# Mutating a minibinder against ribosomal protein uS7

The target is small ribosomal subunit protein uS7 from Candidatus Roizmanbacteria.

Target sequence: MPRRAYAKRKAQPDAQYQSLAVAKLINLIMESGKKMLAERIVYDMMAEIEKEKKMAPMEVLDTAIANIGPRFIVRPRRVGGASYMVPREVTPHHRLFLAMRWLVDAARERSNKEYKTFSAKLKAEVLDGYDKKGAAFDKKMQSEKLAEANKVFAHFNW

Starting minibinder: PTAEEVFEEFKEAFRELIKIKAKYVRKEFFGEDMGSKAELQEALKEAEARVDELLAKLEEVVKREGGDDEFMKKLQSDLELLKMIARILL

In silico complex, binder last:
Amino acid sequence: MPRRAYAKRKAQPDAQYQSLAVAKLINLIMESGKKMLAERIVYDMMAEIEKEKKMAPMEVLDTAIANIGPRFIVRPRRVGGASYMVPREVTPHHRLFLAMRWLVDAARERSNKEYKTFSAKLKAEVLDGYDKKGAAFDKKMQSEKLAEANKVFAHFNW
Amino acid sequence: PTAEEVFEEFKEAFRELIKIKAKYVRKEFFGEDMGSKAELQEALKEAEARVDELLAKLEEVVKREGGDDEFMKKLQSDLELLKMIARILL
């Protein structure tokens, strides 16, 4: 068994930005243990962000993550055969994970016609999230709106 | 039809919308296999249209019947909020 499968240690920050968020993003992108390819994708994206925005790319990424991370989600639940969507407050750790998961998912859905590499797709989503737009940010907005609606509706005794 | 009858239909349609929206949330937010995204989006469209239709009927019946009973007063005061909740779920 590989020793990595038994590790209960805290996640290590990435080598370049010394960031746990970057390390988690690399792990979310990684397929079939290809960590070096995932690292190249993320670091190429970060370099392109710096070139385009002329800002520290960590500041851009952290802002996008903060914008995309939902404070509330809904969880589908069945009670007595009826379906409900239960609003739940999201912990800070889970907000970070969801933001990055939604960034990666949204990047994968971007058009190959406009974006020739996954790094370019990921950059586009991060920049859009920084500007409070894009598919990942829309998912955050949908999640929080659903939670709000279900909280309000629960107070009607209808 | 009475306002109460239309409201009961609305509640049934709203429960159906919630059921379909829950499938959409499971698929899109939690990665569960709930069938085709296109099929779920079409089912959502149909359920949302039904809710919108019944909400419009409810608004019309409430304006036409009017009334001072407790049910009608509560429904009249909540109607704009019910419309907003339905739009958010759309």
């Amino acid at each position: 068994m590989p020793r990595r499968a038994y590790a209960k240690r805290k996640a290590q920050p990435d080598a370049q930005y010394q960031s746990l968020a970057v390390a988690k993003l690399i792990n979310l992108i990684m397929e079939s243990g290809k960590k070096m390819l995932a690292e190249r994708i993320v670091y190429d994206m970060m370099a392109e962000i710096e070139k385009e925005k002329k800002m520290a790319p960590m500041e851009v990424l952290d802002t996008a993550i903060a914008n995309i991370g939902p404070r509330f989600i809904v969880r589908p639940r069945r009670v007595g055969g009826a379906s409900y969507m239960v609003p739940r407050e999201v912990t800070p750790h889970h907000r970070l994970f969801l933001a990055m998961r939604w960034l990666v998912d949204a990047a994968r859905e971007r058009s190959n016609k406009e974006y020739k590499t996954f790094s370019a797709k990921l950059k586009a989503e991060v920049l859009d999230g920084y500007d409070k737009k894009g598919a990942a940010f829309d998912k955050k907005m949908q999640s929080e709106k659903l939670a709000e609606a279900n909280k309000v509706f629960a107070h009607f005794n209808w | 039809p009475t306002a109460e009858e239309v409201f009961e239909e609305f509640k049934e349609a709203f429960r159906e919308l919630i059921k379909i929206k829950a499938k959409y949330v499971r698929k899109e937010f939690f990665g569960e296999d709930m069938g085709s995204k296109a099929e779920l989006q079409e089912a959502l469209k149909e359920a949302e249209a039904r809710v919108d239709e019944l909400l419009a009927k409810l608004e019309e019946v409430v304006k036409r019947e009017g009334g001072d009973d407790e049910f009608m007063k509560k429904l009249q005061s909540d109607l704009e909020l019910l419309k907003m909740i339905a739009r958010i779920l759309l």

All structures and binding outcomes here are computed predictions, untested by experiment.

## Variant 1: I18T

I18T, in the binder's first helix, is predicted to diminish binding relative to the starting design. The original isoleucine only grazes the target's S83, Y84, M85 and N150, yet with threonine the complex can no longer be modelled with confidence. A smaller, more polar side chain may suit the edge of this interface less well. The starting design remains the template, the best design so far, on which the next variant is built.

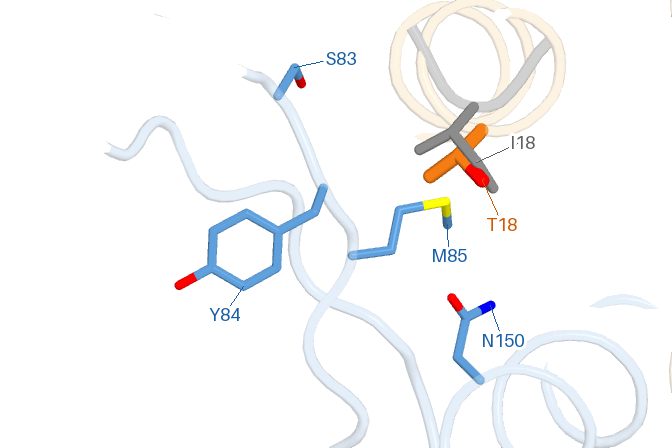
I18T near the target's S83, Y84, M85 and N150, with the old side chain in gray, the new one in orange and target residues in blue. Only one of the repeated predictions is pictured each time, with dashes for its possible hydrogen bonds; the description keeps to bonds found in a majority of the models.

## Variant 2: K19Q and I85V

Together, K19Q in helix 1 and I85V in helix 3 give a far better predicted binder. Lysine 19 rested against the target's S83, while the uncharged glutamine just brushes S83 and Y84. Isoleucine 85 lay against the target's V152, F153 and F156, and the shorter valine meets A149 and V152.

The binder also settles differently. Its I18 reaches the target's F153, and its F29 gains both side-chain contact and a backbone hydrogen bond with W102. In exchange, binder K21 leaves M85, and V25 leaves V74 and P76. The new seating may explain the gain, though neither mutation can be credited alone. Both enter the template.

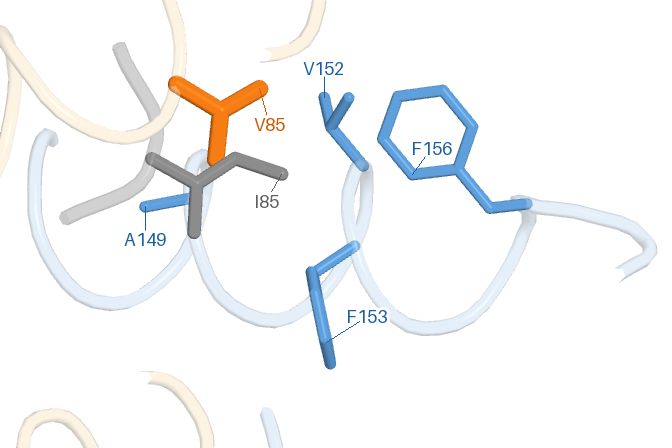
I85V with the target's A149, V152, F153 and F156.

## Variant 3: F14Y

The helix 1 mutation F14Y makes a far poorer predicted binder. The template's phenylalanine lies against the target's F153, whereas the tyrosine variant has no reliable modelled placement. Tyrosine adds only a hydroxyl group, which may be costly to bury beside a nonpolar ring without a hydrogen-bonding partner. The template keeps F14.

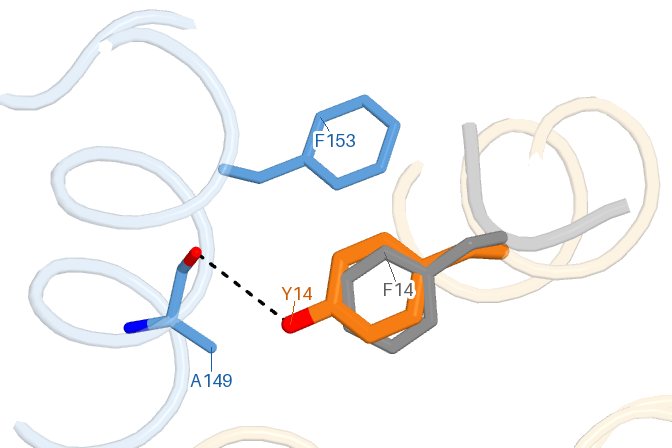
F14Y beside the target's A149 and F153.

## Variant 4: E28I

Predicted binding falls with E28I, also in helix 1. The glutamate makes only glancing contact with the target's K139, and isoleucine finds no consistent partner. Losing a negative charge near a lysine could matter, but such faint contact does not really explain the result. E28 stays.

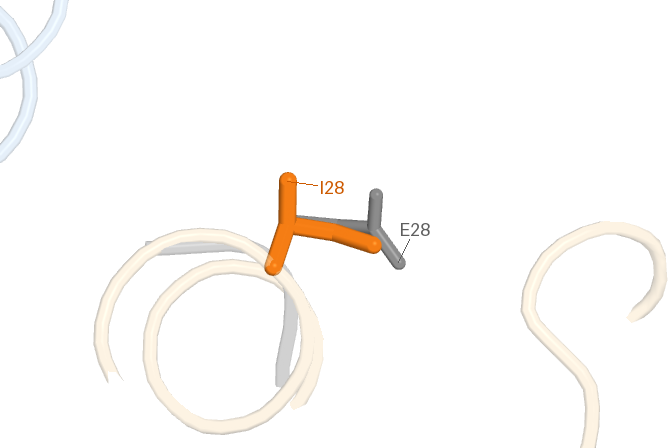
E28I, with no target residue close enough to be drawn.

## Variant 5: F14E

F14E is predicted to diminish binding sharply. It replaces the ring that meets the target's F153 with a charged carboxylate, and the binder's position becomes uncertain. As with tyrosine, the likely problem is a polar group in a nonpolar setting, here one that gives up water especially reluctantly. The mutation is dropped.

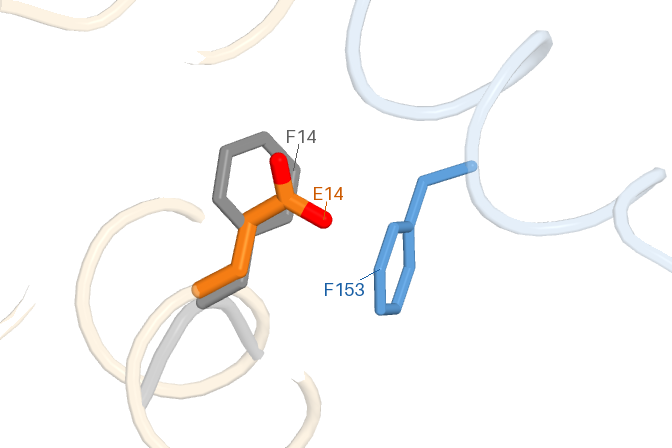
F14E and the target's F153, with the variant overlaid on the template's pose.

## Variant 6: D78V

With D78V in helix 3, predicted binding is essentially unchanged. Aspartate and valine both sit against the target's F156 and W158. Elsewhere, binder F10 takes up contact with the target's F153 as I18 loses it, and binder L81 parts from V152. The site seems to accept either a charged or a nonpolar side chain of this size. With no clear gain, the template retains D78.

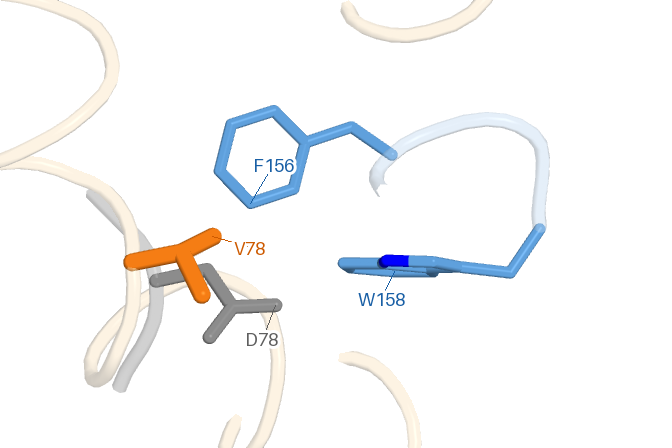
D78V next to the target's F156 and W158.

## Variant 7: L89F

L89F, near the end of helix 3, yields a poorer predicted binder. Leucine touches the target's L146 and A149, and phenylalanine extends that reach to M85 and N150. However, the whole binder moves. Its F10 and F14 pick up the target's W158, and its K21 picks up M85, but F29 loses its backbone hydrogen bond to W102 and F30 separates from I73 and L98.

The larger ring appears to buy local contact at the expense of the fit around the binder's F29 and F30, a reminder to check the whole interface after a mutation. L89 is kept.

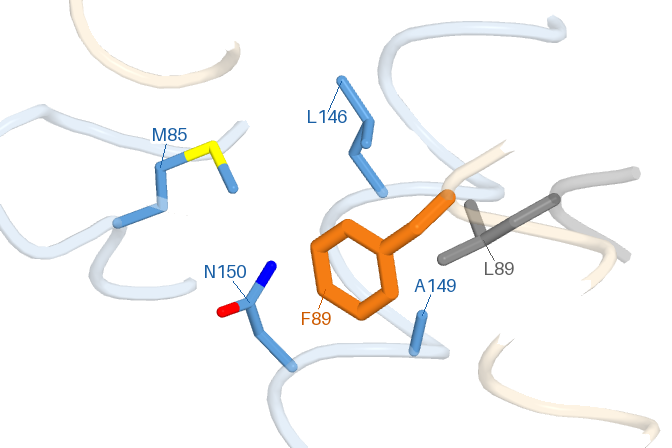
L89F among the target's M85, L146, A149 and N150.

## Variant 8: L81I

L81I in helix 3 leaves predicted binding about where it was. Leucine contacts the target's V152 and F156, while isoleucine, which branches closer to the backbone, keeps only F156. This suggests that the contact from here to V152 is dispensable as long as a nonpolar group still covers F156. The template is unchanged.

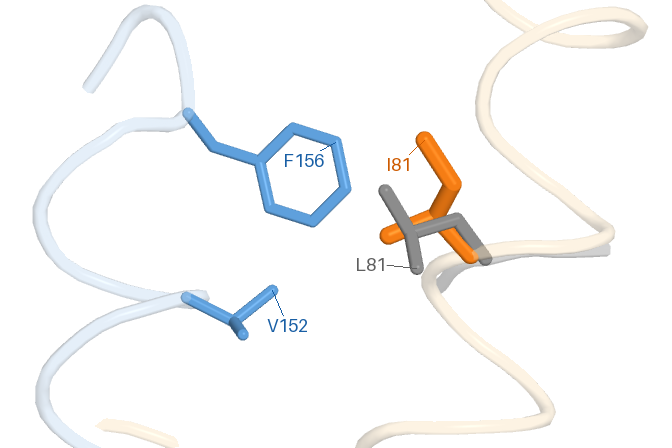
L81I with the target's V152 and F156.

## Variant 9: V25P

A large loss of predicted binding follows V25P. Valine, in helix 1, leans on the target's L146, but the proline variant cannot be placed dependably. Proline lacks the backbone NH needed for helical hydrogen bonding, so it may distort the stretch that presents the binder's F29 and F30. It is not adopted.

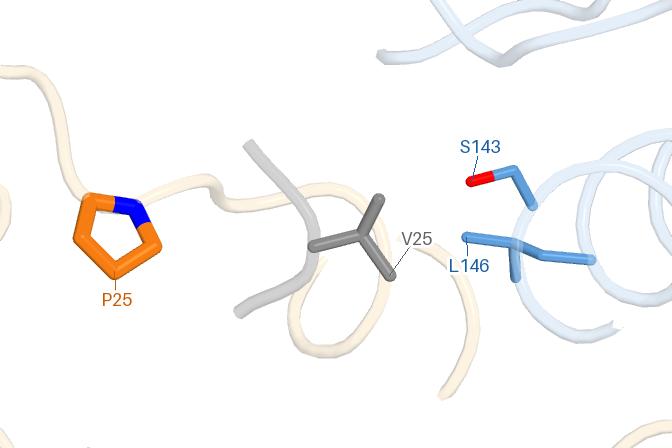
V25P near the target's S143 and L146, with the variant superimposed on the template's pose.

## Variant 10: F71V

The helix 3 mutation F71V gives a much poorer predicted binder. Phenylalanine rests against W158, the target's last residue, and with valine no trustworthy bound arrangement emerges. Valine is still hydrophobic, but is probably too short to supply the broad surface that a tryptophan ring favors. F71 remains.

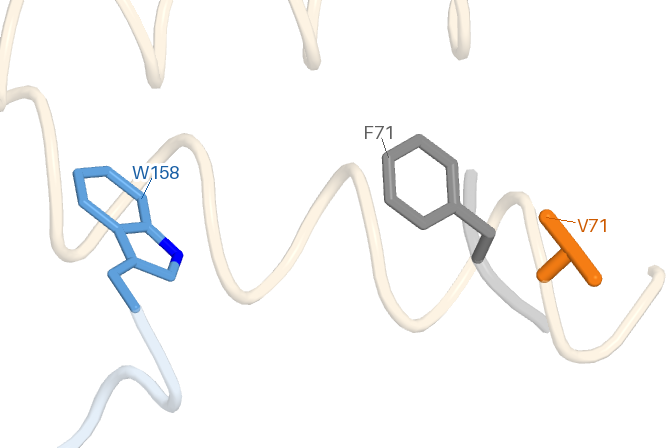
F71V beside the target's W158.

## Variant 11: K21E and F71D

Combining K21E in helix 1 with F71D in helix 3 is predicted to diminish binding greatly. Lysine 21 lay against the target's L146, and the glutamate meets M85 instead. Aspartate 71 gives up the phenylalanine's contact with W158 and forms no lasting replacement.

The binder reorients, bringing its F14 and R15 to the target's W158 and its Y24 to Q142. Meanwhile, binder F7 loses W158, I18 loses F153, and F29 loses its hydrogen bond to W102. Given the F71V result, removing the ring could be enough to explain the decline, but the share due to K21E is unknown. Neither mutation is carried forward.

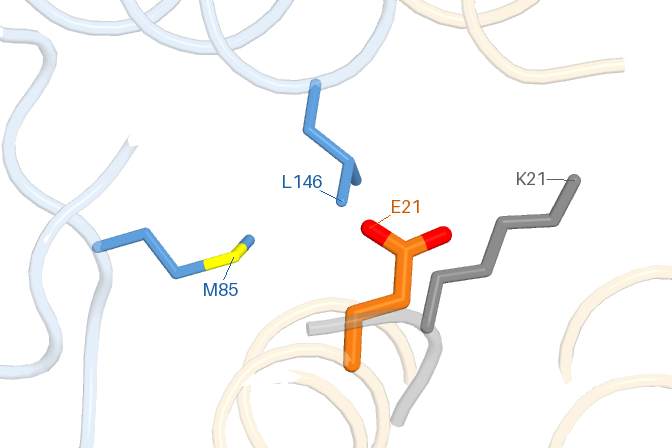
K21E with the target's M85 and L146.

## Variant 12: F14P

F14P scarcely changes predicted binding. Proline keeps the phenylalanine's contact with the target's F153, and binder V85 trades A149 for F153. An aromatic ring is therefore not required at position 14 in these models. What proline and phenylalanine share, unlike tyrosine and glutamate, is a wholly nonpolar side chain. The contacts do not show why the helix tolerates proline here but not at position 25. The template keeps F14.

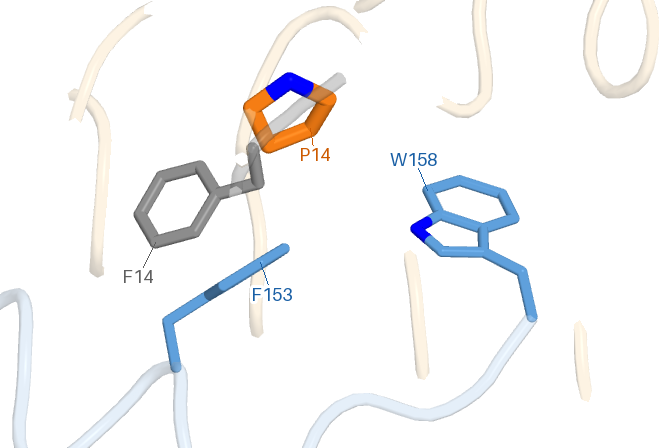
F14P near the target's F153 and W158.

## Variant 13: F29D

With F29D, at the end of helix 1, the design is a far poorer predicted binder. Phenylalanine nestles against the target's W102, K139 and Q142 while its backbone hydrogen-bonds to W102. The aspartate variant leaves the binding geometry unresolved. Although a lysine is nearby, this site seems to need a broad nonpolar surface more than an opposite charge. The mutation is discarded.

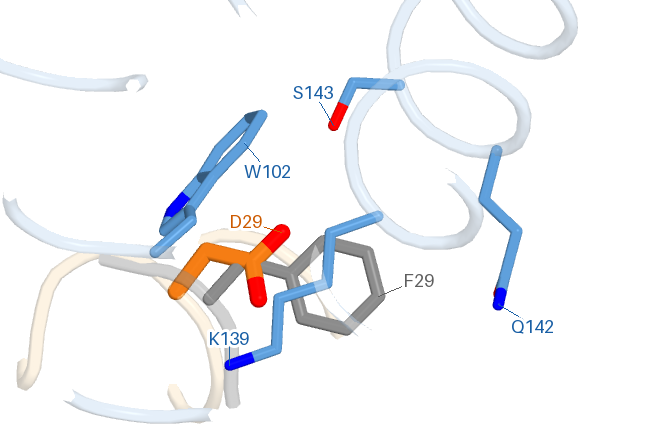
F29D among the target's W102, K139, Q142 and S143, with the variant overlaid on the template's pose.

## Variant 14: F29L

F29L is also predicted to diminish binding, though less severely than F29D. Leucine still touches the target's W102 and K139 and reaches S143, but the Q142 contact and the backbone hydrogen bond to W102 are gone. Hydrophobicity apparently does part of the job, while the flat ring may be what holds the backbone in position for that bond. F29 stays in the template.

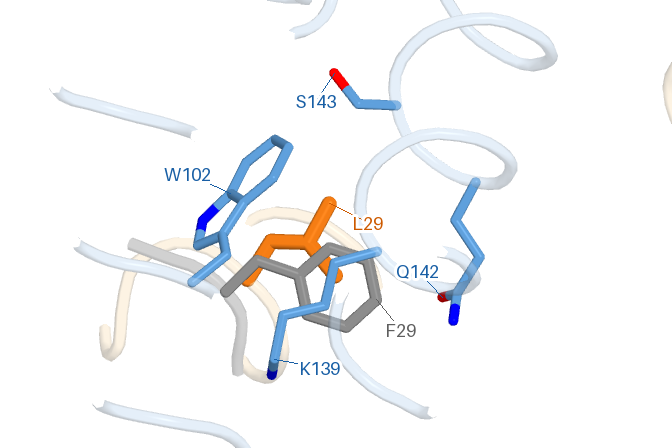
F29L with the target's W102, K139, Q142 and S143.

## Variant 15: V25F

V25F is predicted to boost binding. Where valine reached only the target's L146, phenylalanine spreads across Q142, S143 and L146 on the same target helix. Binder I18 moves from the target's F153 to L146, and A22 loses M85. The target's R75 gains a salt bridge with the binder's loop residue E32, although binder R26 also brings a like charge close to it.

The ring probably fills space that valine left open, without proline's disturbance of the backbone, and the salt bridge may help. V25F joins the template.

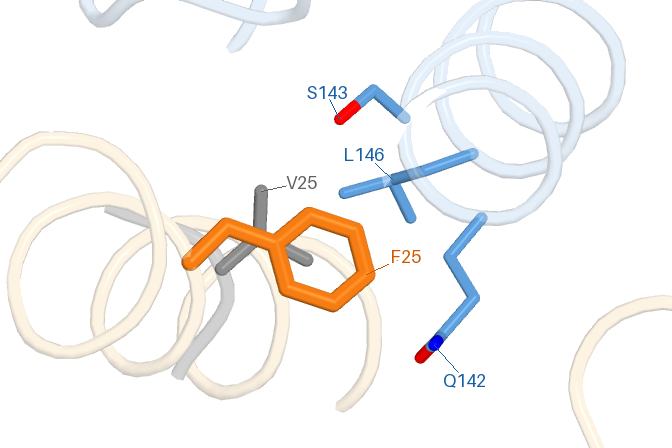
V25F against the target's Q142, S143 and L146.

## Variant 16: I88L

I88L in helix 3 produces a better predicted binder. Isoleucine contacted the target's K145, whereas leucine lies against E148 and A149. Farther along the interface, binder D78 gains a hydrogen bond to W158. The two side chains are the same size, so leucine's different branching, and perhaps its greater preference for helices, may seat this helix more snugly. The mutation is kept.

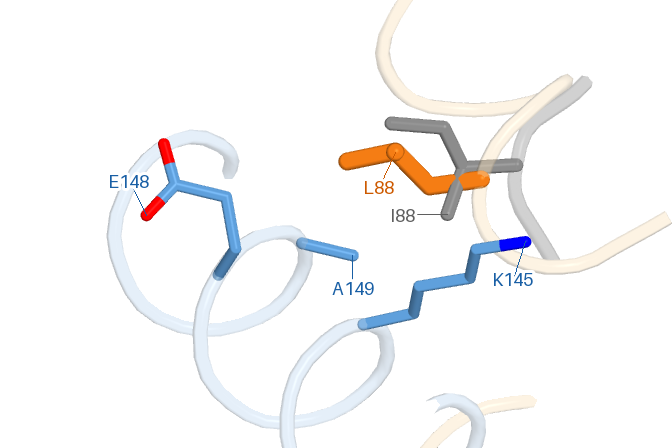
I88L near the target's K145, E148 and A149.

## The resulting design

Variant 16 is the best overall, carrying K19Q, V25F, I85V and I88L. It is a far better predicted binder than the starting design, and its interface is modelled with confidence.

Final sequence: PTAEEVFEEFKEAFRELIQIKAKYFRKEFFGEDMGSKAELQEALKEAEARVDELLAKLEEVVKREGGDDEFMKKLQSDLELLKMVARLLL

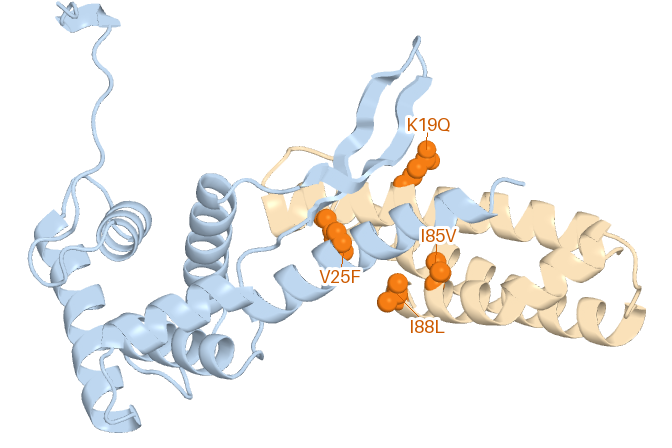
The whole final complex, with the target in pale blue, the binder in pale orange and side chains that differ from the start as orange spheres.

## What this target wants from a binder

The predictions favor a largely nonpolar face with aromatic anchors at both ends. At one end, binder F29 and F30 gather around the target's W102, with F25 covering Q142, S143 and L146. At the other, binder F71 meets W158, supported by F7, K74 and L75. Phenylalanine is the favored residue among those tried at positions 25, 29 and 71.

Between these anchors, the models prefer a nonpolar side chain at binder position 14, facing the target's F153, and isoleucine over threonine at 18. Along the target's A149, V152 and F156, they favor moderate aliphatic residues on the binder: leucine or isoleucine at 81, leucine at 88 and 89, and valine at 85, the last tested only together with Q19. Position 78 accepts aspartate or valine, and glutamate is preferred to isoleucine at 28. Hydrogen bonds from binder R15 to N157 and D78 to W158, and the salt bridge from E32 to R75, accompany the best design but were not tested separately.

The predictions argue against polar groups at binder position 14, proline at 25, smaller side chains at 29 or 71, and extra bulk at 89. More generally, they disfavor buying local contacts at the cost of the fit around the target's W102.